Designing an antibody Fv against Dialister carbonic anhydrase

A histidine near the very start of the target chain marks this site on carbonic anhydrase from Dialister. Just beyond it lies a short helix, with charged residues nearby.

Target: MHTSEIVLQTLKEGNAAYVKSGAFAGDISSEKRLALTAGQSPRAVVITCADSRVIPEVIFSCGLGELFTIRIAGNVIDSHQLGSIEYAVSHLKTPLVVILGHTGCGAVQATLHGEADGHIRYIVDTIRKAIGEEKDPRAACHRNVLCAGKEIRAAFSAEEDPLLREEQVACAVYDIETGKVEWLDEDD

Starting Fv: VH: EVKLDETGGGLVQPGRPMKLSCVASGFDFEIYLMNWVRQSPEKGLEWVAQILPKVLDYETYYSDSVKGRFTISRDDSKSSVYLQMNNLRAEDMGIYYCTSDNEYKEYWGQGTLVTVSA VL: DVVMTQTPLSLPVSLGDQASISCRSSQSLVNDRKSNYLHWYLQKPGQSPKLLIYKASKRASGVPDRFSGSGSGTDFTLKISRVEAEDLGVYFCSQDLKVHMTFGGGTKLEIK

Co-folded model of the target and the binder:
């Protein structure tokens, strides 16, 4: 089993523990905080929604320094998110990238129900392109995540000696009712 | 250029200890998981031990045939991995390879011969 | 541990022949993401093993396209479309689906 696959398995176990206990088990001690003053070595990049109910460290039972977290409404990808991913993968040598959507996403719902004005339209337009004619909220959530995953792979996995192999990018959806993370198939 | 240079092999009597070393160069050692794999005419290729990179807390794993007798360790500051072999047996004889892997970028050393003879 | 069984143990060929080597595992090598964790190595005389095929069918860097891997689950095949002199040596299959990596017994490819 390779490093990225071992990390993915630890995230699955951390989510199972979160669902089972409802308690946070991540190491947030002052000892851990002091140890991290020498630098960070996060196991995974997690790109997810800024939704206040979606906290990657809590969902995966991760403590300080374990995740490199990128949060933006609707978990959409543009050049700033790609730059942040590249920094973590290239400079911090982070072995896994996770794009994590969630059920009940306000940005996905706004896209399904109509146009948005102002700066919100940049998010809505991106999600509209990702979901196409899809009208089912859960299917729209899945399509949006898979589209973001394709963008990450197109940016970093296309070379013969890529910065990230396709297998180092994982797509998932967090269910806000059950607490469970559903891991999506990578084939399309 | 990538190199993995194993040293420390030789002749050892049964029940005695031996320590193997492997020095790496040409890649970012600290992100690679490391293995020892041995080869004998009777058993072919056998995985011996693995040590994970720092990001996975240097966790270690052993084949059942060596568990409790062998200890794998690493020193990232020296780009080195080690195998402490205690209570050596005739069935431990063979060529020991140091291997490294990061997402299918896989390297093998030339091997060091361990001969266990009374 | 997962037992890996290779057939044949020795495969005499003439140059230019097609060669086929079989590997069977005692357990399925498919993970929950549909990848097969079966790999092929070639060990030429006097050298350490080198990765040839990974995840059943993907060629490692620098491996000629006359080498192909196929199979899924428990049954896997390595094929060489036209054997060349530099292809001679011992072929091993391996699995690393679980932490305890295991290898097949090897298949010696040799000239008749």

All structures and binding effects here are computed rather than measured, and may be mistaken. Numbering is sequential along each chain. Antibody residues carry VH or VL; all others belong to the target. Each candidate is built on the incumbent, the best design so far, and its substitutions are kept only if it takes over.

1. What does isoleucine in place of VL Leu97 do to the strength of the complex? Prediction: nothing notable. Both isomers only graze Met1 from CDR-L3, so the branching probably matters little.

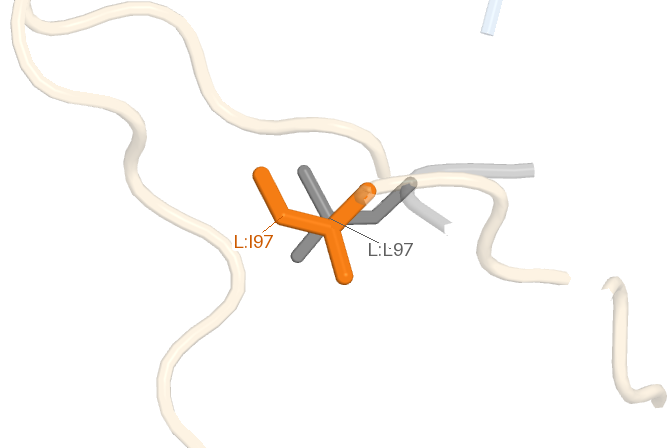
Isoleucine in place of VL Leu97, with no target residue near enough to draw; close-ups show old side chains gray, new ones orange and target residues blue. Dashes in these pictures mark polar contacts in a single prediction; some don't hold up in repeat predictions, and the text doesn't count them.

2. With phenylalanine in place of VH Leu56, is the candidate a stronger or weaker binder than the incumbent? Prediction: a much weaker one. This CDR-H2 leucine rests on Thr3, Ile6 and Val7 of the target's first helix. Phenylalanine meets the same residues, so contacts alone do not explain the drop; a rigid ring may fit poorly.

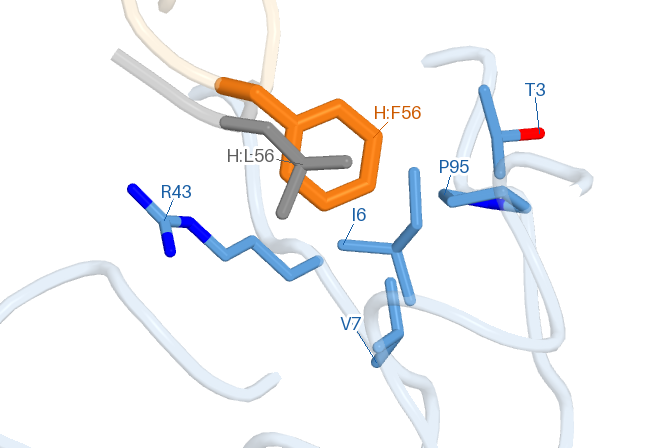
Phenylalanine in place of VH Leu56, with Thr3, Ile6 and Val7.

3. Does glutamate in place of VL Leu97 outperform the incumbent? Prediction: no, performance is on par. Like leucine, glutamate just brushes Met1, suggesting a position exposed enough to tolerate charge.

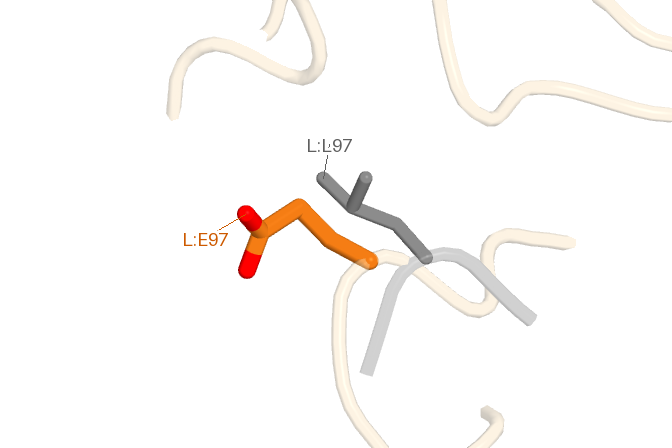
Glutamate in place of VL Leu97, with no target residue near enough to draw.

4. Would a candidate with tyrosine in place of VH Leu33, glutamate of VH Asp57, arginine of VH Tyr104 and isoleucine of VH Lys105 outcompete the incumbent? Prediction: no, it would plausibly lose by far. The originals supply packing against His2 and salt bridges to Arg43 and Asp161. The candidate has no reliable modelled arrangement, so the cause cannot be traced.

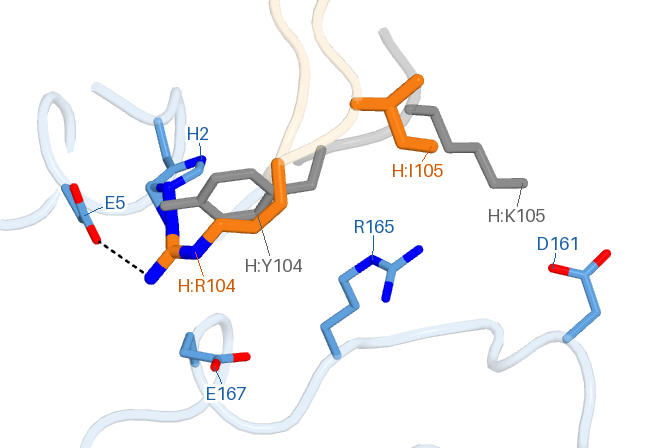
Arginine in place of VH Tyr104 and isoleucine of VH Lys105, with His2, Asp161 and Arg165.

5. What does valine in place of VH Leu33 do to the complex? Prediction: it weakens it. Leucine in CDR-H1 lies against His2, whereas valine only skims Thr3. It is probably too short to fill the space.

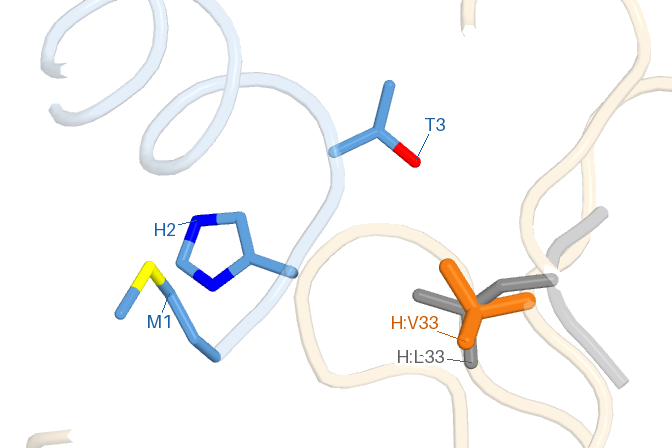
Valine in place of VH Leu33, with Met1, His2 and Thr3.

6. Does glycine in place of VH Tyr104 make a stronger binder or a weaker one? Prediction: a stronger one, and the new incumbent. This CDR-H3 tyrosine hydrogen-bonds to His2 and leans on His2 and Arg165; glycine hardly reaches His2. Elsewhere, VL Tyr37 and VL Asp96 gain contacts with Met1, while VL Arg33 loses packing against Glu186. Removing the ring may let the target's N-terminus settle more comfortably.

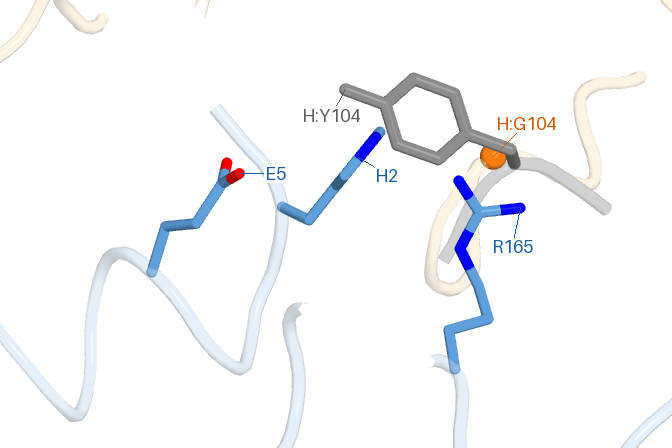
Glycine in place of VH Tyr104, with His2, Glu5 and Arg165.

7. Does a candidate with isoleucine in place of VH Leu33, glutamate of VH Met34, threonine of VL Asn31 and phenylalanine of VL Leu97 outperform the incumbent? Prediction: yes, and all four are carried forward. VL Phe97 now rests against Met1. VH Ile33 trades packing on His2 for light contact around the N-terminus, VL Thr31 grazes Glu5, and VH position 34 still has no steady partner. VH Gly104 gains a backbone hydrogen bond to His2 and VH Asp28 a salt bridge to Lys93, although VH Asp101 loses its bond to His2. No single substitution can take the credit.

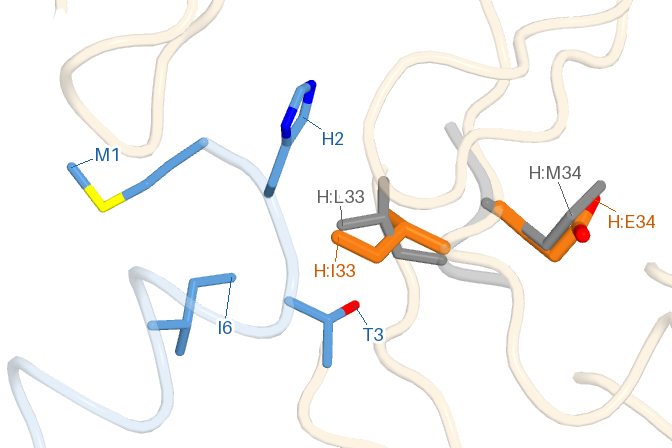
Isoleucine in place of VH Leu33 and glutamate of VH Met34, with Met1, His2, Thr3 and Ile6.

8. Would serine in place of VL Tyr37 outcompete the incumbent? Prediction: plausibly not; they look evenly matched. The CDR-L1 tyrosine covers Met1, His2 and Glu5, while serine holds none of them. A salt bridge gained between VL Lys55 and Glu5 may compensate.

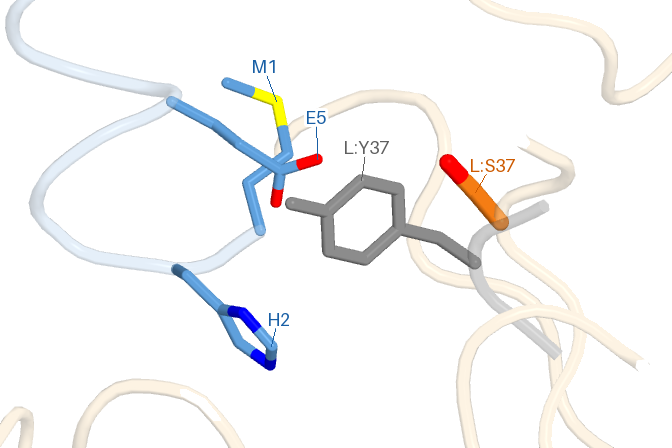
Serine in place of VL Tyr37, with Met1, His2 and Glu5.

9. What do threonine in place of VH Ile31, aspartate of VH Val55, lysine of VH Gly104 and arginine of VL Tyr37 do to the complex? Prediction: they weaken it greatly. VH Lys104 pairs with Asp161 and VL Arg37 with Glu5, but both positions give up His2, and VH Lys105 loses its own bridge to Asp161. VH Thr31 keeps Lys93, while VH Asp55 loses packing against Arg43 and Pro95. The new salt bridges apparently cannot offset the combined disruption.

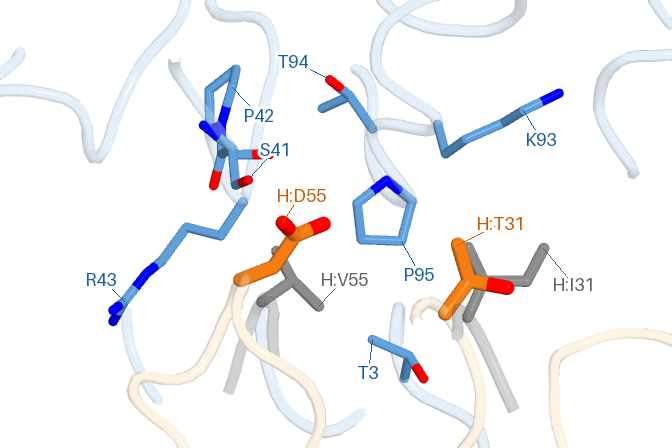
Aspartate in place of VH Val55 and threonine of VH Ile31, with Ser41, Arg43, Lys93 and Pro95.

10. With threonine in place of VH Asp28, leucine of VH Val55, tryptophan of VL Tyr54 and leucine of VL Asp96, is the candidate stronger or weaker? Prediction: neither; it binds equivalently. The Lys93 salt bridge goes, while VH Leu55 extends to Ser41 and VL Trp54, in the framework, reaches Arg165. VL Leu96 keeps the backbone-to-backbone bond with Met1, which needs no particular side chain. Gains and losses may cancel.

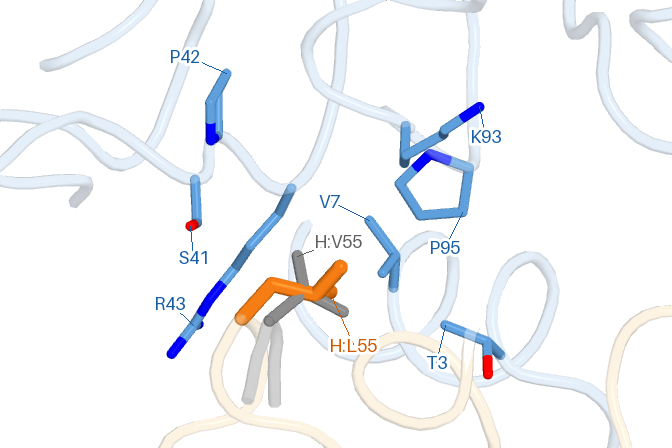
Leucine in place of VH Val55, with Ser41, Arg43 and Pro95.

11. Does a candidate with leucine in place of VH Ile33, methionine of VH Leu56, serine of VH Asp57 and tyrosine of VL Phe97 outperform the incumbent? Prediction: no, it underperforms. VH Leu33 makes the same light contacts, but VH Met56 shifts from Thr3 toward Arg43, and VL Tyr97 only brushes Met1. Neutral VH Ser57 cannot form the salt bridge to Arg43. Any of these losses could contribute.

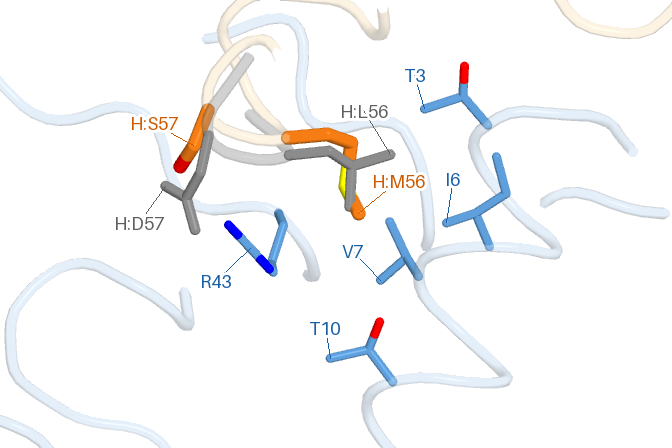
Methionine in place of VH Leu56 and serine of VH Asp57, with Thr3, Ile6, Val7 and Arg43.

12. Would a candidate with asparagine in place of VH Asp57, glutamate of VL Asp32, valine of VL Lys34 and asparagine of VL Asp96 outcompete the incumbent? Prediction: no, it would plausibly lose. The first three positions surrender salt bridges to Arg43, Lys12 and Asp185 respectively, and the last loses its hydrogen bonds to Met1. Poorer polar pairing is a likely cause, though no substitution is isolated.

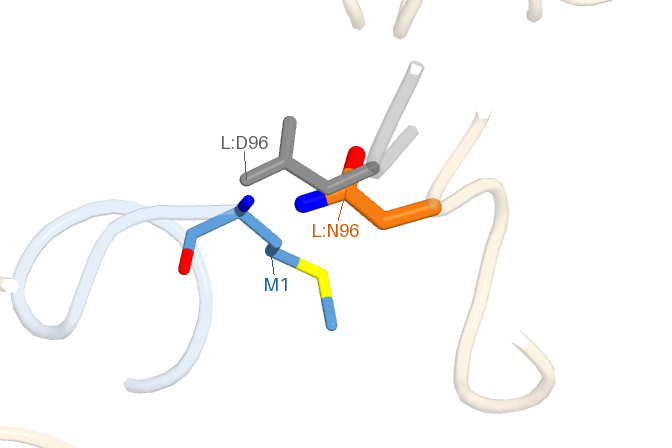
Asparagine in place of VL Asp96, with Met1.

13. What do arginine in place of VH Glu103, valine of VH Gly104, leucine of VL Arg33 and leucine of VL Tyr37 do to the complex? Prediction: they weaken it greatly. In the incumbent, VH Glu103 bonds to Thr3 and Ser4, while VL Arg33 pairs with Glu5 and bonds to the backbone of Glu167 and Val169. The new side chains suit those roles poorly, but the candidate's placement is too uncertain to show what replaces them.

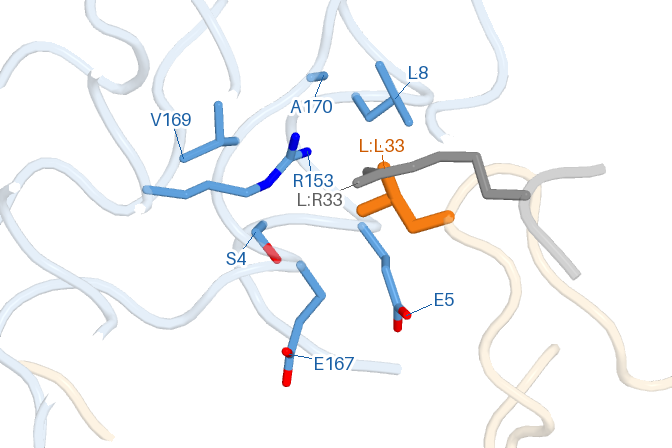
Leucine in place of VL Arg33, with Glu5, Leu8, Glu167 and Val169.

14. Does lysine in place of VH Glu103 make a stronger binder or a weaker one? Prediction: a much weaker one. This CDR-H3 glutamate accepts hydrogen bonds from Ser4 and from the backbone of Thr3 and Ser4. Lysine loses them, contacting only Arg165 and Gln168. The start of a helix exposes backbone NH groups and a partial positive charge, which probably explains the preference for an acid.

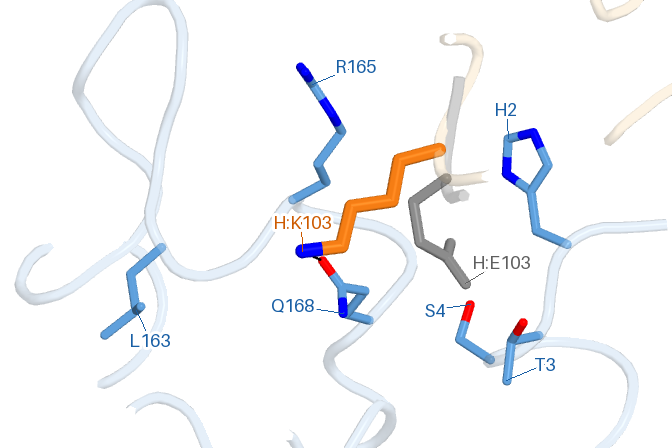
Lysine in place of VH Glu103, with Thr3, Ser4, Arg165 and Gln168.

15. Does a candidate with methionine in place of VH Ile31, arginine of VH Leu56, isoleucine of VH Asp101 and phenylalanine of VL Tyr37 outperform the incumbent? Prediction: no, it falls far short. VH Arg56 bonds to Thr10 but abandons Thr3, Ile6 and Val7, bringing its positive charge beside Arg43. That is a plausible, unproven culprit. VH positions 31 and 101 keep their contacts, while VL Phe37 loses His2.

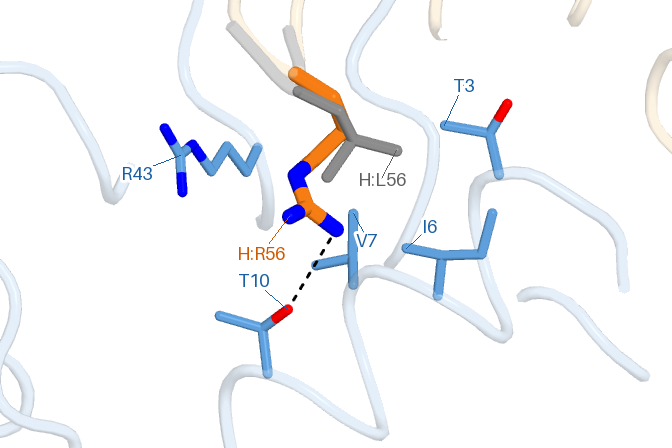
Arginine in place of VH Leu56, with Ile6, Val7, Thr10 and Arg43.

16. Would glutamate in place of VL Tyr37 outcompete the incumbent? Prediction: plausibly not; they look evenly matched. Glutamate gives up the ring's packing and sits near the like charge of Glu5. As with serine, VL Lys55 picks up Glu5, perhaps cushioning the loss.

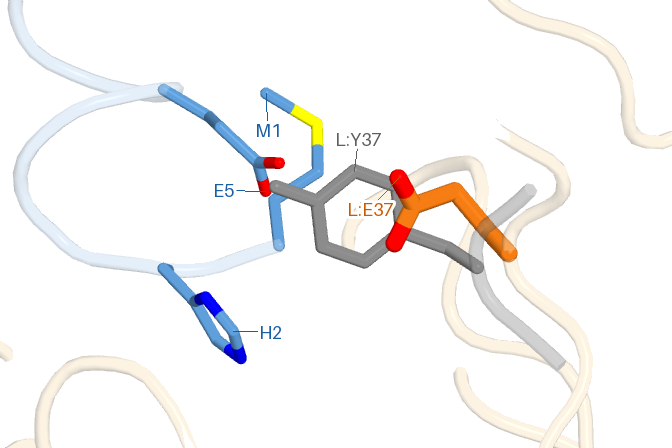
Glutamate in place of VL Tyr37, with Met1, His2 and Glu5.

The best design is candidate 7, predicted to bind far better than the start, with a confidently modelled interface. It carries VH Ile33, VH Glu34, VH Gly104, VL Thr31 and VL Phe97.

Final Fv: VH: EVKLDETGGGLVQPGRPMKLSCVASGFDFEIYIENWVRQSPEKGLEWVAQILPKVLDYETYYSDSVKGRFTISRDDSKSSVYLQMNNLRAEDMGIYYCTSDNEGKEYWGQGTLVTVSA VL: DVVMTQTPLSLPVSLGDQASISCRSSQSLVTDRKSNYLHWYLQKPGQSPKLLIYKASKRASGVPDRFSGSGSGTDFTLKISRVEAEDLGVYFCSQDFKVHMTFGGGTKLEIK

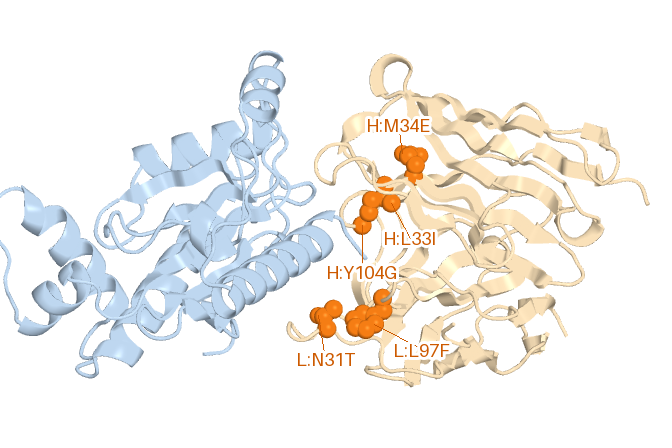
The final complex, target pale blue and binder pale orange, with side chains that differ from the start as orange spheres.

The predictions favor a binder that cradles the target's N-terminus and first helix. Single substitutions support glutamate at VH 103 facing Thr3 and Ser4, leucine at VH 56 against Ile6 and Val7, and glycine at VH 104 beside His2. Evidence from combined substitutions is less certain, but favors keeping VH Asp57 opposite Arg43, VL Arg33 near Glu5, and the VL Asp32 and VL Lys34 salt bridges. VL 37 is tolerant, as is VL 97 among the side chains tried alone. The predictions argue against a positive charge at VH 103, an aromatic ring at VH 56 or VH 104, and shortening VH 33 to valine.